Designing a minibinder for a Paenibacillus arabinose-binding domain

This site posed a mixed chemical problem: exposed strand backbone needed hydrogen-bond partners, while the aromatic and aliphatic side chains around it needed nonpolar cover, all close to charged lysines. The target was a Paenibacillus alpha-L-arabinofuranosidase B arabinose-binding domain-containing protein, possibly just one domain of it. All structures and binding effects described here were computed, not measured.

Target sequence: MRVKSEIAYNAESQWKMVKGLADASAISIESASKPGYFLRHKDGKVWLEANDNTTQFKNDATWHLRTGLANSWAVSFESYNISGAYLRHRDGLLEISSISTDLDRQDATFYVK

Starting 70-residue binder: MTLTLDEAARRFAARGIRSALVRDDDGWYLVEFERRRRDARGEPVPAYRRLRRWDPDRDSALIFDLEAAA

In the starting model, the binder's fourth strand and flanking residues, from L62 to A69, paired with the backbone of target M17, W15, K113, Y111 and T109. The binder's first helix and nearby residues surrounded target W73. Each step mutated the running best, initially this design, and was compared with it.

In step 1, R11F was predicted to diminish binding sharply. Binder R11, in the first helix, had no steady target contact, and the variant could not be placed reliably. Losing a charged helix residue may have disturbed the binder itself, but the contacts offered no explanation.

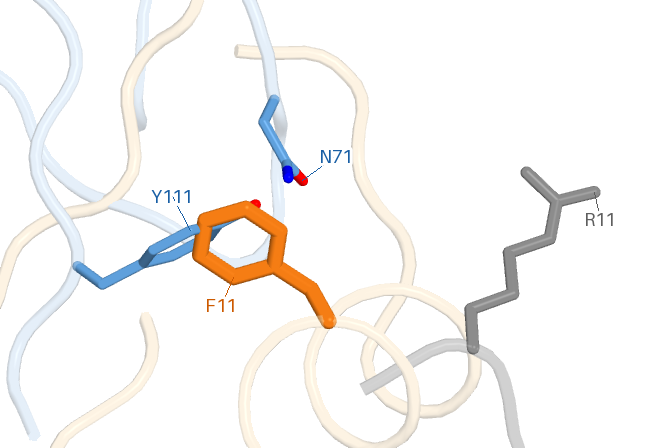
R11F laid onto the earlier pose near target N71 and Y111, with the old side chain gray, the new one orange and target residues blue. These views use one predicted model apiece and draw its polar contacts as dashes; the text goes by what most predictions agree on, which may be fewer bonds.

Step 2 combined M1I+L5V+V22F+L66V, and computed binding fell steeply. Binder M1 had only grazed target S72, L5 and V22 had rested against target W73, and L66 against target F110. No trustworthy pose remained. Shortening two leucines while enlarging a valine may have spoiled the fit, though no single mutation could be blamed.

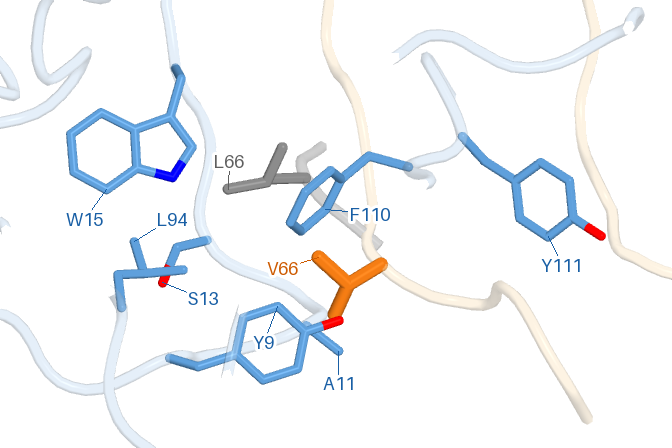
L66V laid onto the earlier pose near target W15, L94 and F110.

L3M, in step 3, was predicted to be tolerated, with no real gain. In the binder's opening loop, L3 had leaned on target W73 and formed a backbone hydrogen bond with it. Methionine kept that bond, added one to target S72 and lay against target N71 instead, while binder L21 reached target V75. The rearrangement looked like an even trade, and leucine stayed.

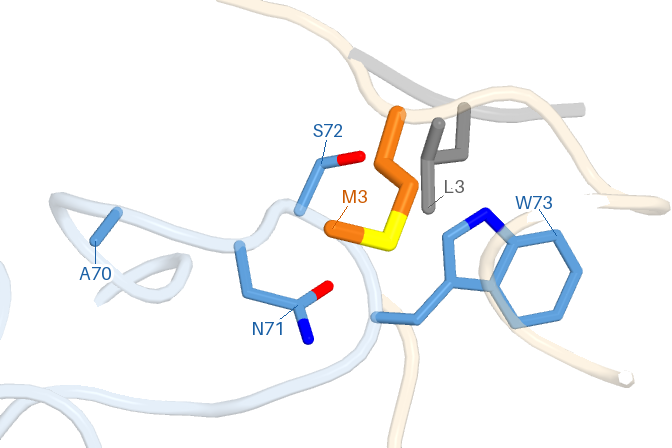
L3M near target N71, S72 and W73, with the old binder laid onto the new pose.

For step 4, L21R+F64L+L66I+E67I, the predicted effect was strongly negative. Binder L21, in the first strand, had touched target M17 and V112. Along the fourth strand, F64 had covered target W15, M17, F77 and V112, L66 had met target F110, and E67 had formed a salt bridge with target K113. The variant had no dependable pose. Putting a charge into a nonpolar patch while removing an aromatic ring was a plausible cause.

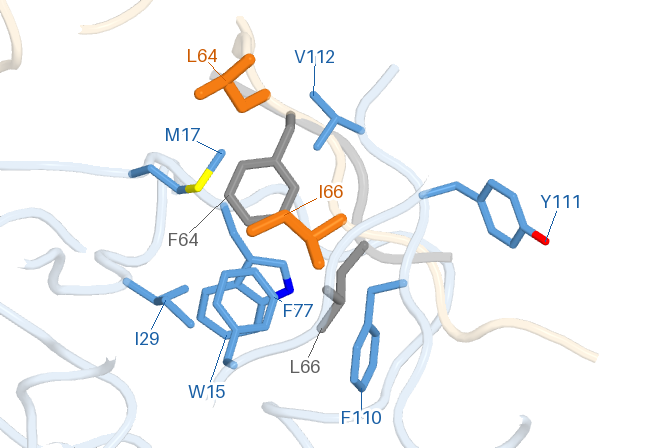
L66I and F64L among target W15, M17, F77, F110 and V112.

Step 5 tried L5I, which left computed binding essentially unchanged. Both side chains lay against target W73 from the first helix, suggesting that either isomer supplied enough nonpolar surface. Leucine was retained.

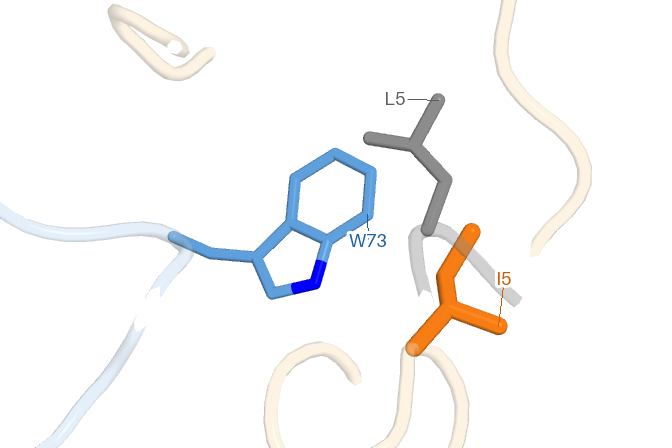
L5I beside target W73, with the old binder laid onto the new pose.

I17V+L62F+D65E+A68N, in step 6, was expected to hurt. Binder I17 had contacted target Y111, while L62, D65 and A68 had made backbone hydrogen bonds with target M17, K113 and Y9, respectively. Because the variant's placement was uncertain, I could not tell which interaction suffered.

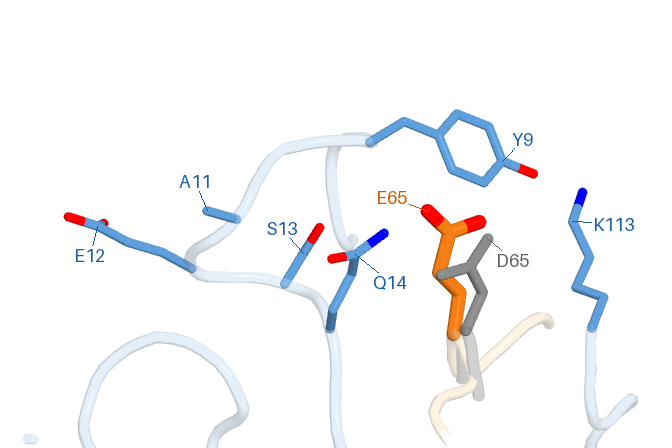
D65E near target E12, Q14 and K113.

Step 7 introduced A61P+D65E+E67V+A68P and was predicted to boost binding. Binder P61, just before the fourth strand, kept alanine's contact with target K16 and added V18. E65 preserved the backbone pairing with target K113. V67 gave up the salt bridge to that lysine but still paired with target Y111 and lay against both residues. P68 lost a hydrogen bond to target Y9, packing against it and H89 instead. Elsewhere, binder D57 gained a salt bridge with target K19, and binder I63 reached target Q14.

Valine suits strands and proline restricts the backbone, so the segment may have been better prepared for pairing. The credit belonged to the group, and all four mutations entered the running best.

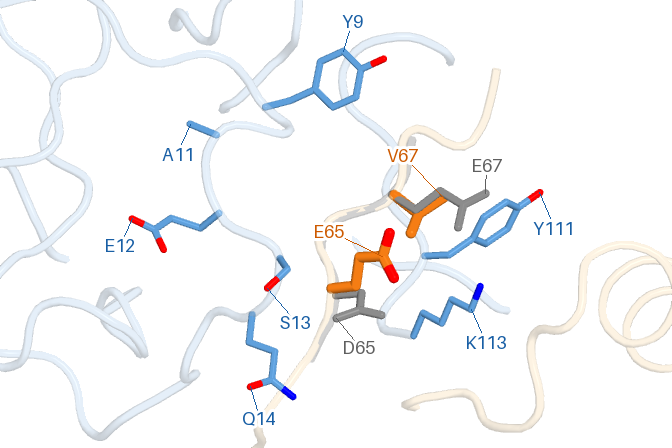
E67V and D65E near target Q14, Y111 and K113.

With L5Y+L21N+I63T+E65D in step 8, computed binding went down dramatically. Binder L5 had contacted target W73, L21 target M17 and V75, and I63 target Q14, while E65 had paired with target K113. No credible pose emerged. Making three aliphatic positions more polar may have weakened the packing, although the shorter acid could also have contributed.

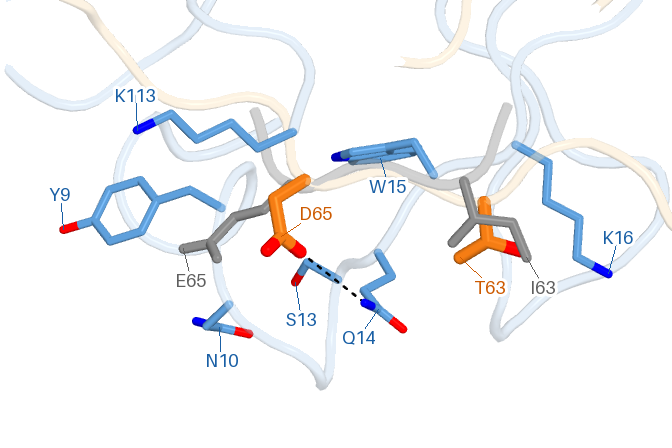
E65D and I63T near target Q14, K16 and K113.

Step 9, T2I+E65I+L66I+P68R, was predicted to be severely damaging. Binder T2 had scarcely met target S72, but the other positions lay on the pairing strand: E65 at target K113, L66 against target F77, L94 and F110, and P68 against target Y9 and H89. The complex could not be modelled with confidence. As in steps 2 and 4, binder position 66 received a beta-branched side chain, which might fit poorly there, but that change was never tested alone.

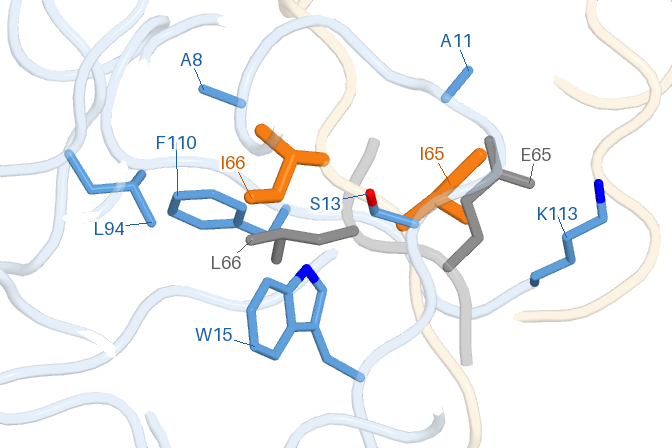
L66I and E65I near target W15, L94, F110 and K113.

The predicted effect of step 10, L5M+R23Y+E65K+A69K, was negative. Binder M5 still touched target W73, and position 23 remained marginal to target T67. K65 left target K113 for Q14 and a salt bridge with target E12. K69 touched target Q106, abandoning alanine's contacts with target T109 and Y111. Both lysine positions lost their backbone pairing, which the new salt bridge and an added contact between binder L66 and target W15 apparently could not offset.

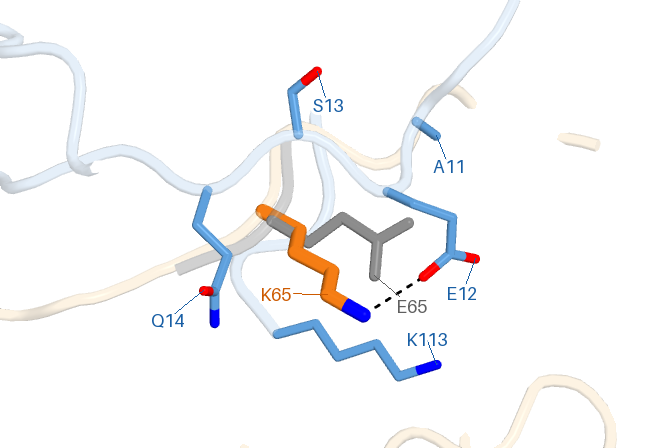
E65K near target E12, Q14 and K113.

Step 11 tested E65D alone, and it was expected to hurt binding. Aspartate still touched target K113 but lost the backbone hydrogen bond, although binder D57 gained one with target K19. Since the charge was unchanged, side-chain length or glutamate's greater comfort in a strand probably mattered. Aspartate had paired here in the starting design, so the preference may depend on its neighbors.

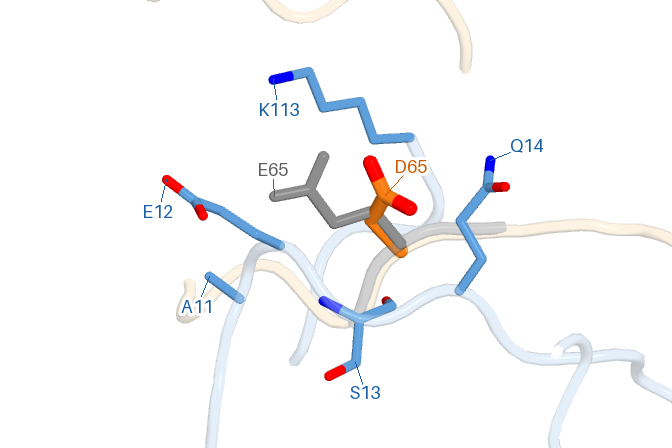
E65D near target Q14 and K113.

In step 12, S19R was predicted to be advantageous. Serine, in the binder's first strand, had hardly reached target V112, whereas arginine hydrogen-bonded to the backbone of target K113. Binder M1 also gained contact with target A70, and binder L21 with target V112. Arginine's length and hydrogen-bond donors probably let it secure the end of the target strand. S19R joined the running best.

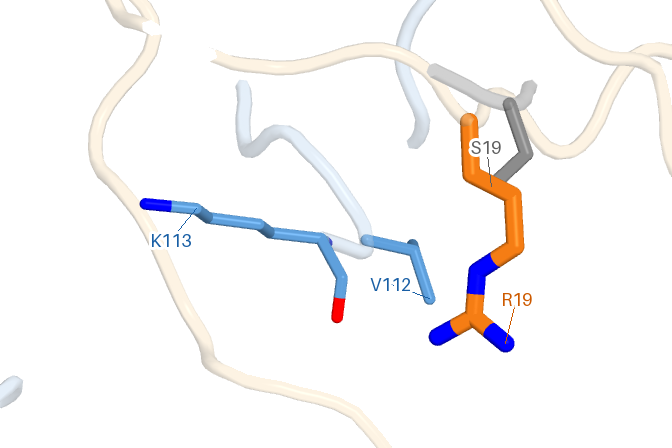
S19R beside target V112 and K113.

Computed binding went down in step 13, with F12I+I17F+D57A+I63D. Binder I12 still contacted target W73 and Y111, and F17 still met target Y111 and K113. A57 lost the salt bridge to target K19, while D63 traded contact with target Q14 for a salt bridge to target K16. Binder A9 and V31 reached target W73, but binder L3 lost its hydrogen bond there. The lost loop anchors may have outweighed the gains, though the causes could not be separated.

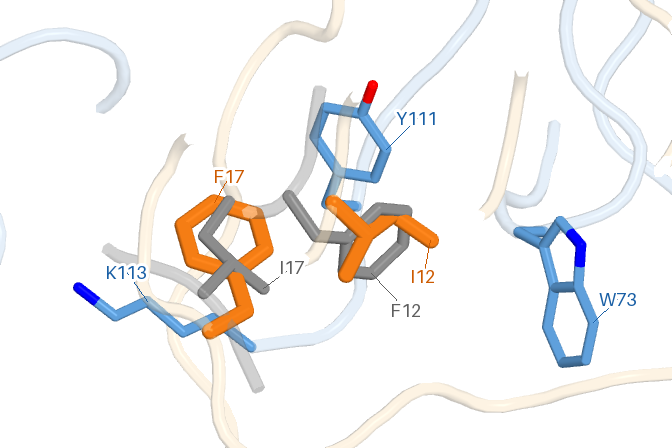
F12I and I17F near target W73, Y111 and K113.

G16S+D57G+L62E+L66F, in step 14, was predicted to diminish binding. Binder position 16 remained peripheral. F66 extended leucine's contacts with target F77 and F110 to W15, M17, I29 and V112, and formed a backbone hydrogen bond with target Y9. However, G57 lost the salt bridge to target K19, E62 no longer paired with target M17, and binder L21 left target M17 and V112. The larger ring may have displaced its neighbors, or a useful mutation may have been masked by the others.

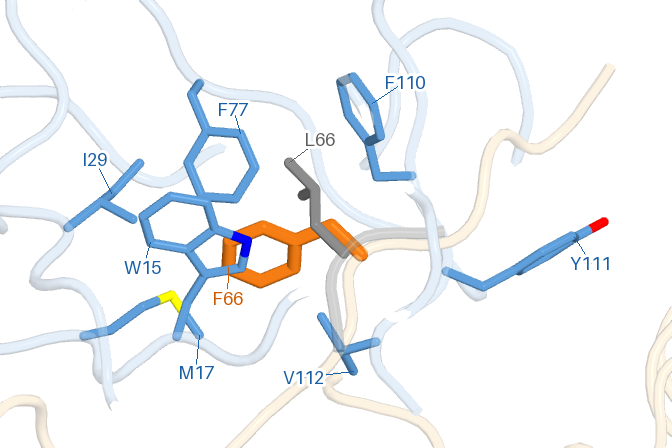
L66F among target W15, M17, I29, F77, F110 and V112.

Step 15 made P61N, and the predicted effect was negative. Proline had rested on target K16 and V18, while asparagine only brushed K16. Despite some new packing nearby, binder L62 lost its backbone bond with target M17, and binder D57 left target A24. Proline's compact, rigid ring probably helped position the entry to the strand.

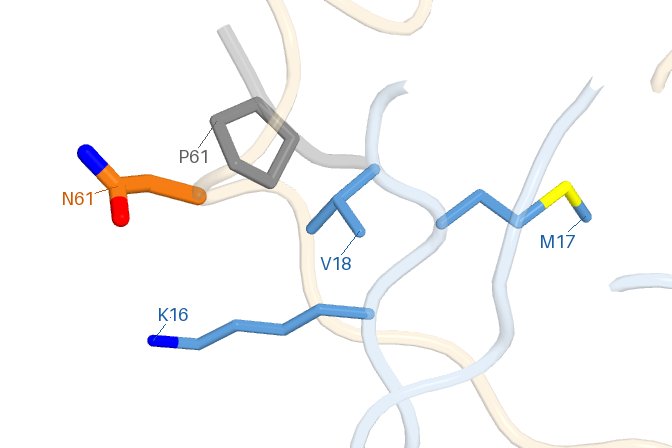
P61N near target K16, M17 and V18.

F64Y, in step 16, was predicted to be damaging. Tyrosine kept the backbone pairing with target W15 and the packing on W15, M17 and V112, but lost target K16. Binder L21 also left target V112, and binder D57 lost its salt bridge. The added hydroxyl probably suited this nonpolar patch poorly and shifted the surrounding fit.

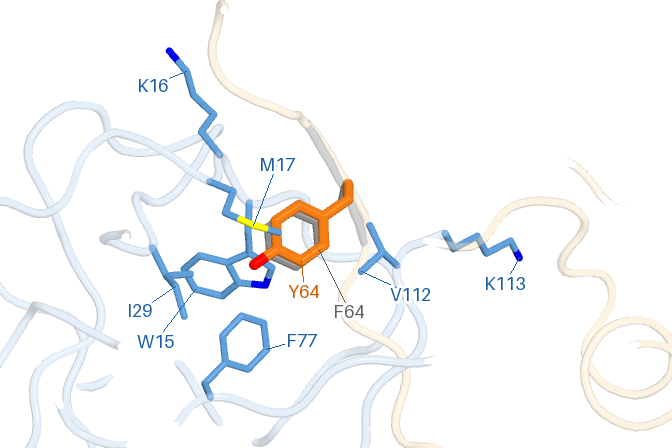
F64Y among target W15, M17, F77 and V112.

The best design overall came from step 12 and carried S19R+A61P+D65E+E67V+A68P. Its predicted binding was far better than that of the start, and its interface was modelled with confidence.

Final binder sequence: MTLTLDEAARRFAARGIRRALVRDDDGWYLVEFERRRRDARGEPVPAYRRLRRWDPDRDSPLIFELVPAA

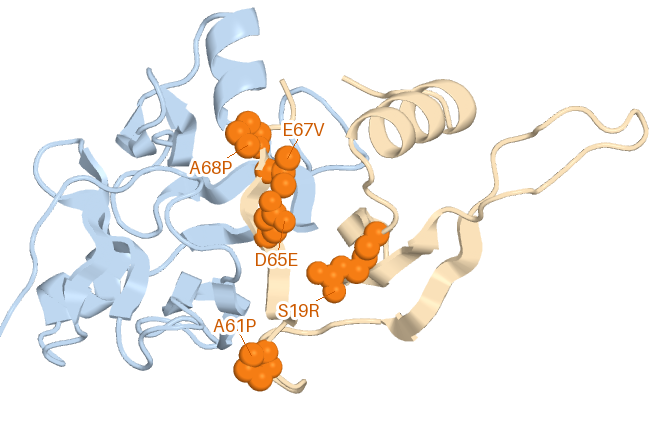
The whole final complex, with the target pale blue, the binder pale orange and side chains that differ from the start as orange spheres.

For this target, the predictions favored continuous backbone pairing through binder positions 62, 64, 65, 67 and 69. Single mutations supported phenylalanine over tyrosine at binder 64, against target W15, M17 and V112, glutamate over aspartate at 65, proline over asparagine at 61, and arginine over serine at 19, reaching the backbone of target K113. Binder V67 and P68 were favored only as part of a group.

The favored models also surrounded target W73 and Y111 with nonpolar side chains, including binder F12, with room for methionine at binder 3 or isoleucine at 5. They kept binder L21 and L66 on the hydrophobic patch and binder D57 beside target K19. The predictions argued against phenylalanine at binder 11 and against changes that broke strand pairing, even when these added a salt bridge or more packing. From combined mutations only, they also cautioned against polar residues at binder 21, beta-branching at 66 and removing the acid at 57.